# Binding a shallow, charge-rimmed face of an A/B barrel

How do you grip a surface that offers so little to hold? This site is largely helical, with alanines and a proline in the middle and mostly acidic side chains around the rim. A binder has to cover those small nonpolar groups while accommodating the charges beside them.

Our target is a stress responsive A/B barrel domain from Paracoccus: MLRHIVMFNLKDGVARDDPRVDKAVRMIAALPDQIDSVVEAELGWDTSRKPHSLDYATLWKFHDAEGLARYSAHPAHLAVLEATRDIFDAKIADYLLTE

We start from this 94-residue minibinder: QNYSEENLPEWYKELVDVFAKLSSLVFIGKVESQEEFLKAFDELAKKYAKTEKAKEVAEKARKALEEAVKKGKSLMALLNTFISVMLEEFKKEQ

Every structure and outcome we will see comes from a prediction, and none from an assay.

The binder's N-terminal loop lies near the target's Asp36, His74 and Pro75. Its helix 1 runs along the target from Ala65 to Ala73, and its helix 4 meets Ala73, Pro75 and Leu78. We compare each mutant with the reference, meaning the best design so far.

## The N-terminal loop and helix 4

Swapping in E5D/L87I is predicted to give us a stronger binder. In the loop, Glu5 simply rests against the target's Asp36, acid beside acid. The shorter Asp5 keeps that neighbour but hydrogen-bonds to His74 and the Asp36 backbone, while its own backbone pairs with that of Gln34. On helix 4, Ile87 adds Pro75 to the Leu78 contact that leucine makes. Either edit could be responsible, and both enter the reference.

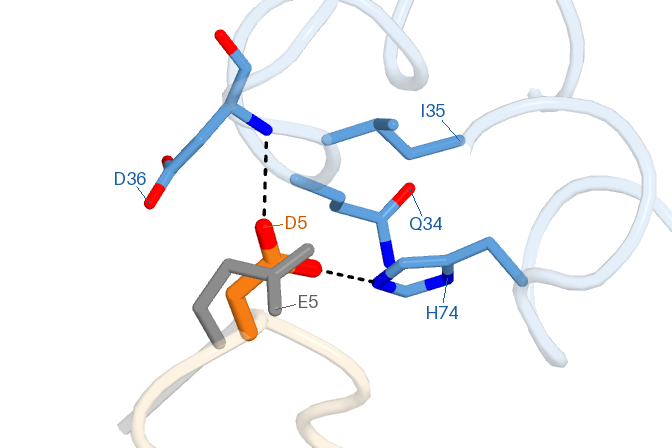
E5D beside the target's Gln34, Asp36 and His74, with the old side chain gray, the new one orange and target residues blue. Each close-up shows one of several predicted models, with close polar atoms joined by dashes; the text counts only contacts that most of the models share.

Binding after D5E/F19L is predicted to be weaker. Glutamate gives up the hydrogen bonds of Asp5 but stays near the charge of Asp36. On helix 1, Phe19 covers the target's Ala69 and Ala73, which leucine only grazes. We cannot divide the cost between these losses, and we keep the reference.

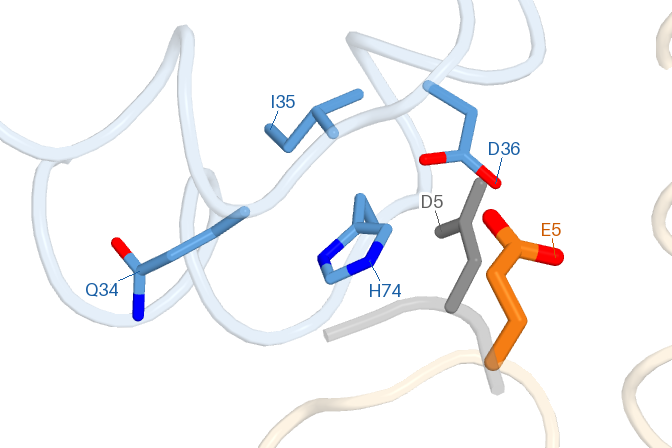
D5E with the target's Gln34, Asp36 and His74.

In the presence of E59K, modelled binding appears unaffected. Position 59 is on helix 3, and neither side chain makes lasting contact with the target, which presumably explains why reversing the charge matters so little. We leave this edit behind.

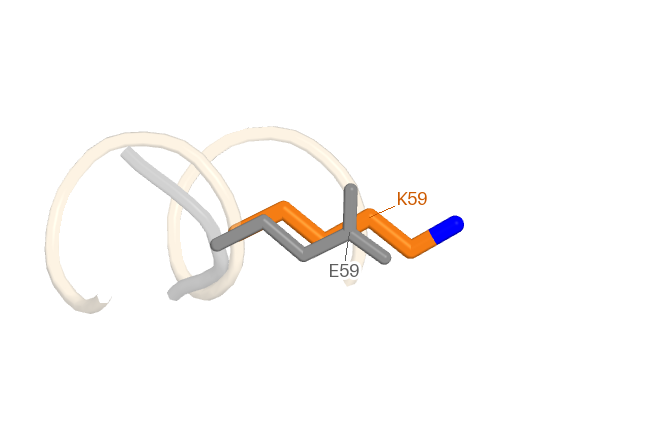
E59K, with no target residue close enough to draw.

On this prediction, D5N/F90L would make binding far weaker. Asparagine removes the charge conflict with Asp36, yet of the hydrogen bonds at position 5 it retains only the one to His74. On helix 4, Phe90 lies against the target's Pro75, and leucine loses touch with it. The binder's Tyr12 also leaves Pro75, and Tyr3 loses its backbone bond to His74, so this whole corner seems to loosen.

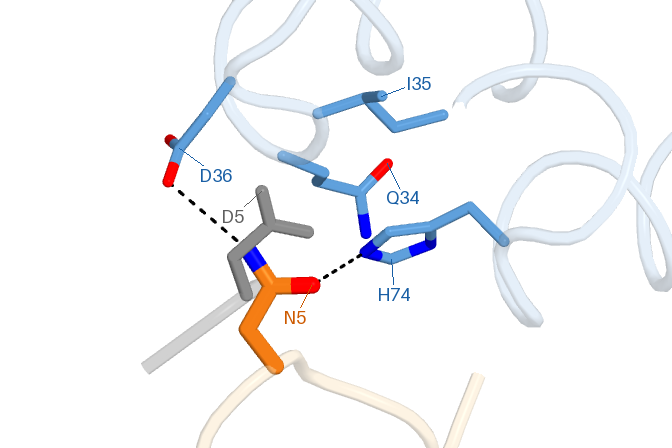
D5N near the target's Gln34, Asp36 and His74.

Per the model, I87Y/E88A probably enhances recognition of the target. Tyr87 keeps isoleucine's contacts with Pro75 and Leu78 and extends to Glu82, with which it forms a hydrogen bond. Tyrosine suits such a boundary, offering a ring to the nonpolar groups and a hydroxyl to the acid. Position 88 stays clear of the target before and after, so Tyr87 is the likelier contributor, though both edits join the reference.

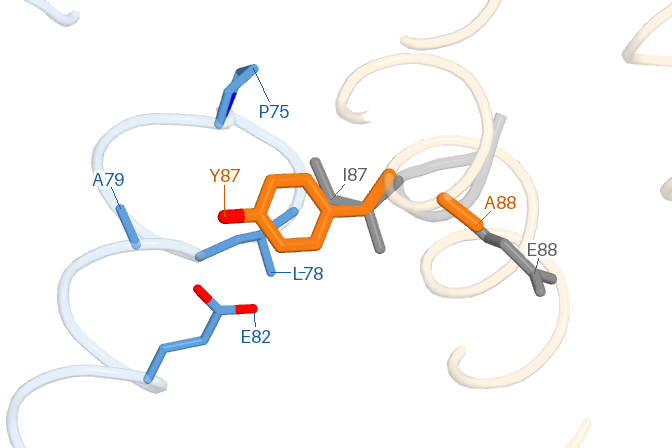
I87Y/E88A with the target's Pro75, Leu78, Ala79 and Glu82.

With Y3H/F90M, predicted binding weakens. In the loop, Tyr3 lies over the target's Pro75 and Ala76 and makes a backbone hydrogen bond with His74. Histidine abandons all this and merely brushes Asp33 and Asp36. Met90 still reaches Pro75, but the Asp5 bond to Gln34 and the Tyr87 bond to Glu82 disappear. The contacts point toward position 3, without clearing the methionine.

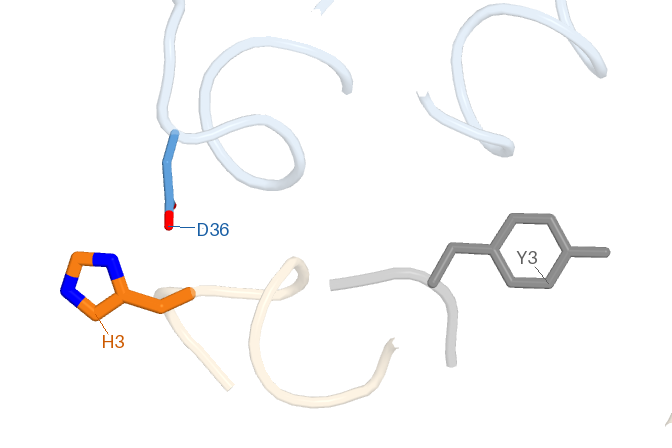
Y3H near the target's Asp36, with the old binder laid onto the new pose.

Swapping in D5Y/Y12L is expected to leave a far weaker binder. The bulky Tyr5 makes none of aspartate's hydrogen bonds and only skims Gln34. On helix 1, Leu12 preserves the Pro75 contact but has no hydroxyl to replace the bond from Tyr12 to the target's Ala73 backbone. Losing both polar attachments together may explain the size of the drop.

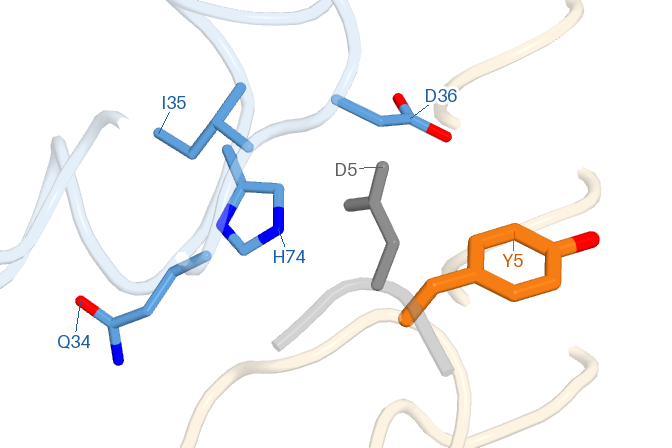
D5Y beside the target's Gln34, Asp36 and His74.

Binding after Y87L is computed to be far weaker. This edit comes alone, so we can assign the effect. Leucine holds on to the target's Leu78 but loses Pro75 and Glu82, hydrogen bond included. Ala88 is still present and does not make up the loss, which supports our reading of Tyr87. The tyrosine stays.

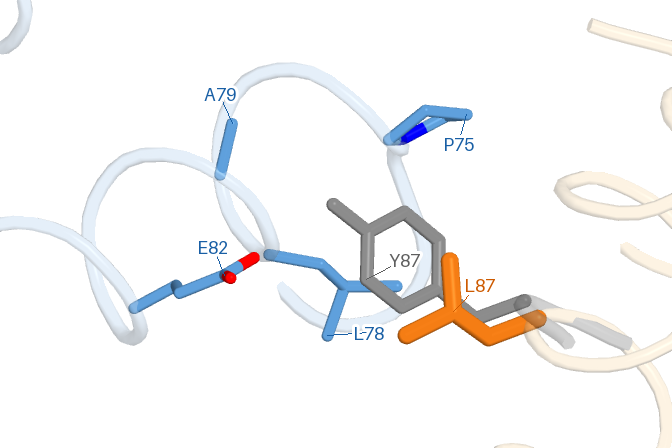
Y87L with the target's Pro75, Leu78, Ala79 and Glu82.

## Helix 1 and the surface around Ala73

In the presence of K21H, predicted binding appears unaffected. The binder's Lys21 forms a salt bridge with the target's Glu66, but also sits close to the positive Arg70. Histidine makes only slight contact with either, so perhaps we give up an attraction and a repulsion together.

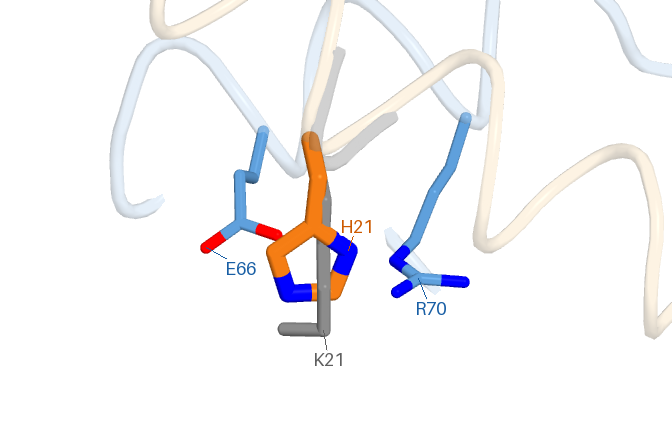
K21H near the target's Glu66 and Arg70.

On this prediction, K21E would make binding no different. The salt bridge to Glu66 goes, and glutamate finds no lasting partner on the target. If even a charge reversal is tolerated, that bridge probably contributes little overall.

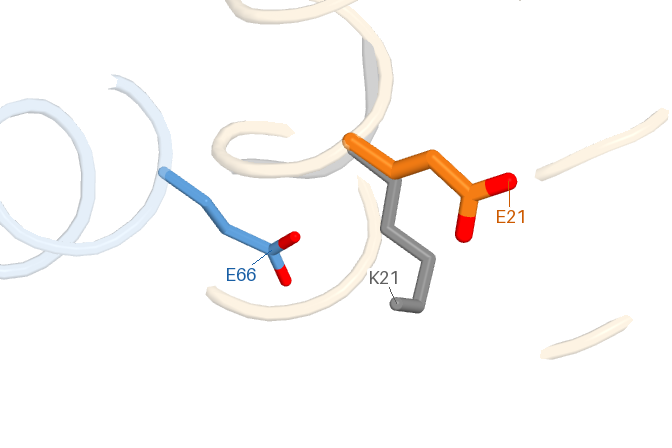
K21E near the target's Glu66.

Per the model, Y12F probably impairs recognition of the target. We remove only a hydroxyl: the ring still meets Pro75, but the hydrogen bond to the Ala73 backbone is gone. The binder's Asp5 also loses its bonds to the backbones of Gln34 and Asp36. I would infer that the hydroxyl both grips the target and helps position the neighbouring loop.

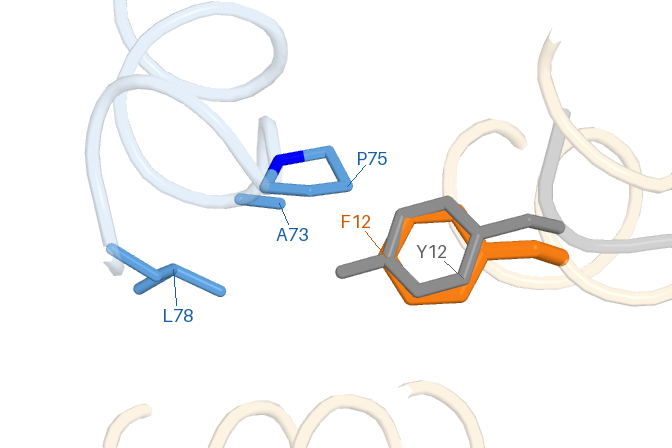
Y12F with the target's Ala73, Pro75 and Leu78.

With M86F, modelled binding holds steady. Met86, on helix 4, has no persistent contact with the target, whereas phenylalanine reaches Ala73, as does the binder's Val16 in this mutant. The extra contact brings no clear gain, possibly because Phe19 and Ile83 already cover that small side chain. Methionine remains.

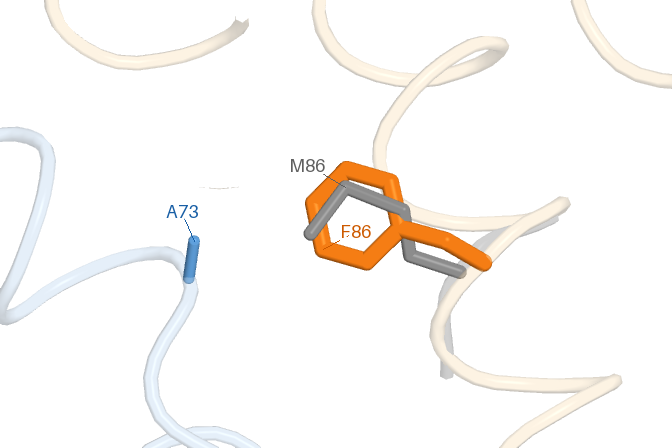
M86F beside the target's Ala73.

Swapping in K21R is predicted to leave an equally good binder. Arginine reproduces lysine's situation, bridging to Glu66 while sitting near Arg70. Histidine, glutamate and arginine all fare about as well as lysine, so position 21 looks permissive, and Lys21 stays in the reference.

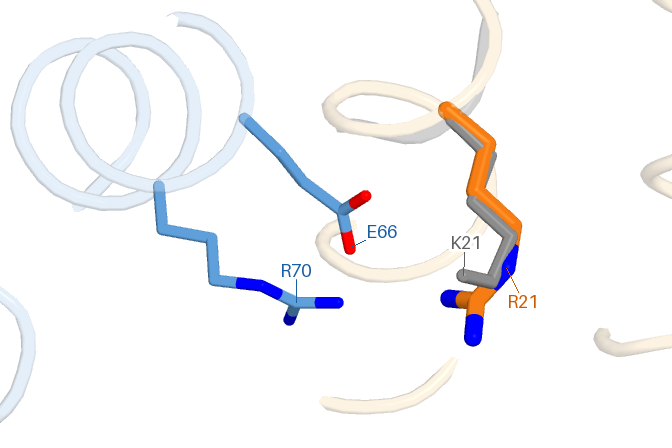
K21R with the target's Glu66 and Arg70.

Binding after F19W/I83E is predicted to be far weaker. Tryptophan keeps the contacts of Phe19 with Ala69 and Ala73 and adds Ser72. On helix 4, Ile83 touches both Ala73 and Leu78, while glutamate keeps only Leu78. Placing a carboxylate against nonpolar surface is usually costly and is a plausible cause, although the larger ring could also be crowding the interface.

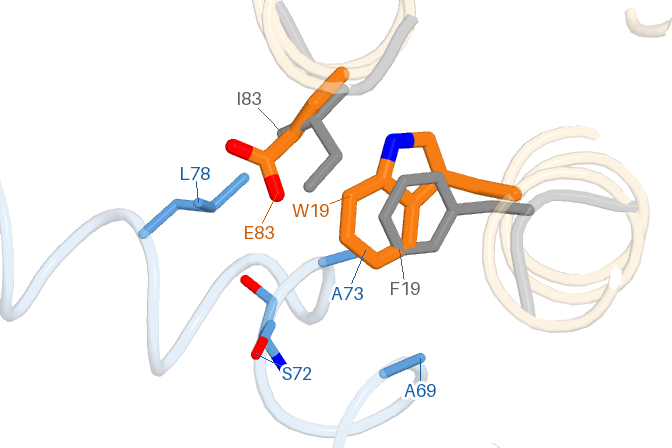
F19W/I83E among the target's Ala69, Ser72, Ala73 and Leu78.

In the presence of S24V, computed binding appears enhanced. In the reference, Ser24 on helix 1 hardly reaches the target's Glu66. Valine settles against both Ala65 and Glu66, probably matching its methyl groups to the alanine and to the hydrocarbon part of the glutamate. The gain belongs to this single edit, and Val24 enters the reference.

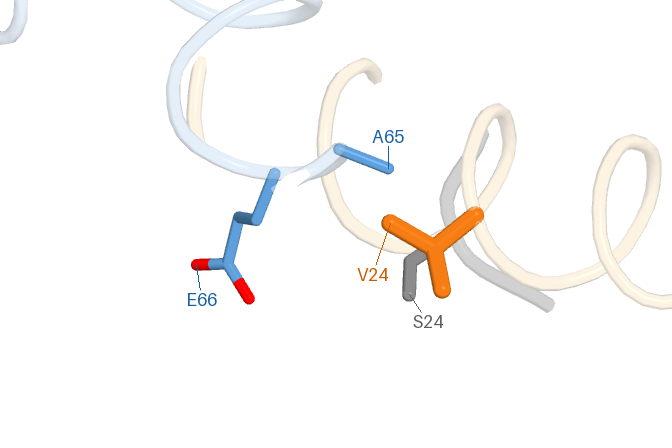
S24V against the target's Ala65 and Glu66.

On this prediction, F19I/F27E would make binding no different. Ile19 loses Ala69 and only grazes Ala73, and further along helix 1, Glu27 keeps just a trace of the contact between Phe27 and Ala65. The binder's Ala20 does gain Ala69, but the contacts do not fully explain this tolerance. Neither ring seems indispensable here, though with no gain we retain both.

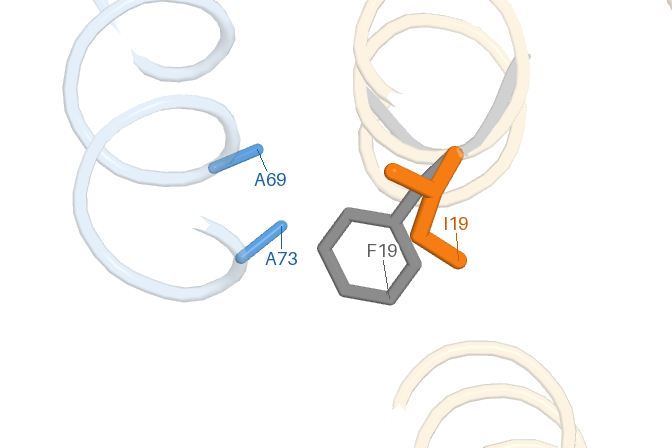
F19I near the target's Ala69 and Ala73.

## The contacts around Asp36 and Pro75

Per the model, D5P/F19N probably impairs recognition of the target. Proline still touches Asp36, but it has neither a backbone NH nor a polar side chain, and the hydrogen bonds of Asp5 vanish. The polar Asn19 scarcely meets Ala69 and Ala73, and the binder's Ala20 comes off Arg70. Either edit could account for the decline.

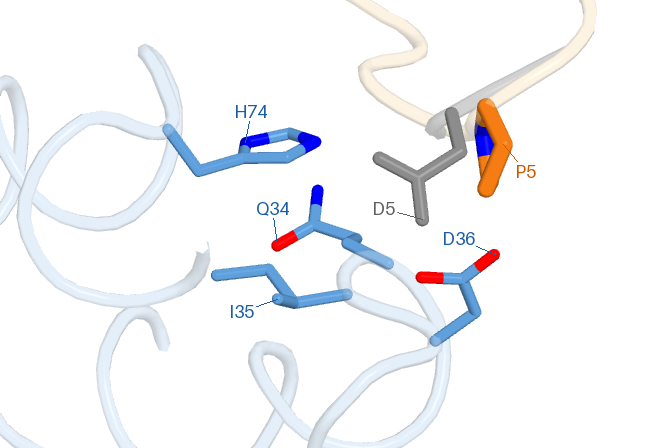
D5P with the target's Gln34, Asp36 and His74.

With D5E/F27Y, predicted binding holds steady. Glu5 again lacks aspartate's hydrogen bonds, and Tyr27 leaves Ala65. Meanwhile the binder's Tyr3 gains a backbone hydrogen bond with Gln34, and Val16 reaches Ala73, which may compensate. So losing Asp5 is not always costly, and we should be wary of blaming D5E alone for the earlier D5E/F19L result. The reference is unchanged.

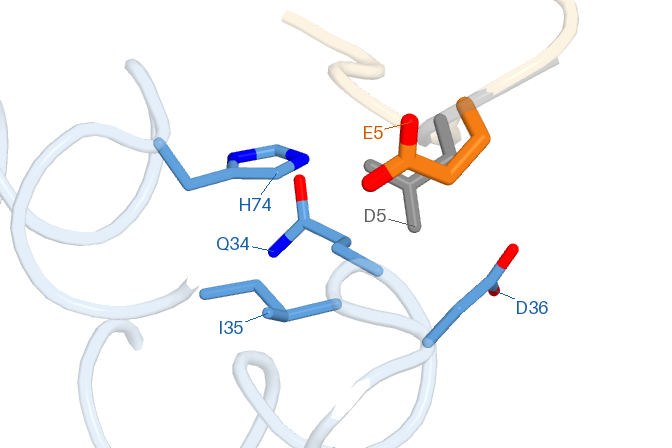
D5E beside the target's Gln34, Asp36 and His74.

Swapping in S4L/Y87A is expected to leave a weaker binder. Position 4, in the loop, is marginal either way: serine brushes Asp33, Gln34 and His74, and leucine brushes Asp36. Ala87 loses Pro75 and Glu82 and hardly reaches Leu78. The binder's Tyr3 also moves from His74, Pro75 and Ala76 toward Asp36. The direction agrees with Y87L, although the contacts do not tell us why this drop is smaller.

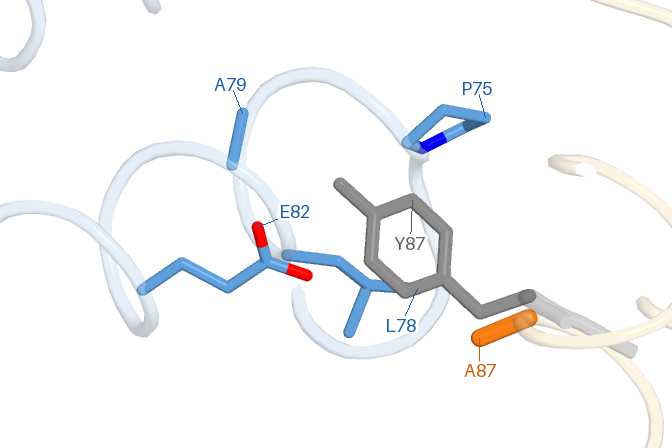
Y87A with the target's Pro75, Leu78, Ala79 and Glu82.

## What this target wants

Our best design is the S24V mutant, which carries E5D/S24V/L87Y/E88A relative to the start and is predicted to bind far better, with a confidently modelled interface.

Its sequence is: QNYSDENLPEWYKELVDVFAKLSVLVFIGKVESQEEFLKAFDELAKKYAKTEKAKEVAEKARKALEEAVKKGKSLMALLNTFISVMYAEFKKEQ

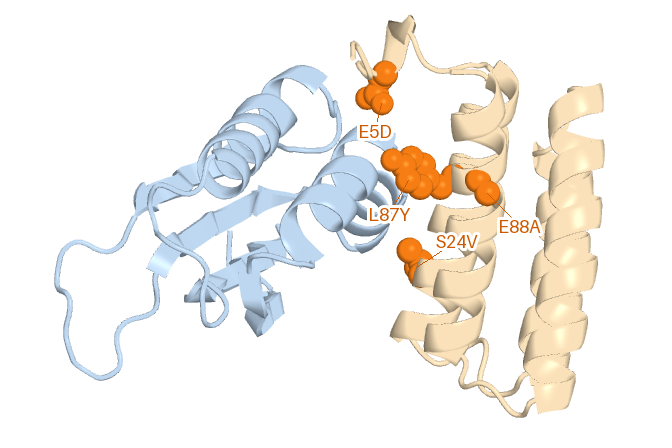
The whole final complex, with the target pale blue, the binder pale orange and side chains that differ from the start as orange spheres.

The predictions favor surrounding the target's Pro75 with aromatic rings and tying them to nearby polar groups. The clearest cases are the binder's Tyr87, which spans Pro75 and Leu78 and bonds to Glu82, and Tyr12, whose hydroxyl finds the Ala73 backbone. They also favor a small nonpolar side chain, valine, at position 24, against Ala65 and Glu66.

On evidence from paired edits only, they lean toward keeping Tyr3 and Phe90 on Pro75, a nonpolar residue at 83, and aspartate at 5 for its hydrogen bonds with Gln34, Asp36 and His74, although glutamate is tolerated there in one setting. Positions 21, 27, 59 and 86 look forgiving, and 19 accepts isoleucine in the one pairing tried. The salt bridges from the binder's Asp17 to Arg70 and Lys91 to Glu82 remain untested.

The predictions argue against shrinking Tyr87 or stripping the hydroxyl from Tyr12 and, more tentatively, against a charge at 83 or tyrosine, proline or asparagine at 5. On this shallow face, they favor side chains that cover a small nonpolar patch, especially those that also reach a hydrogen-bonding partner at its edge.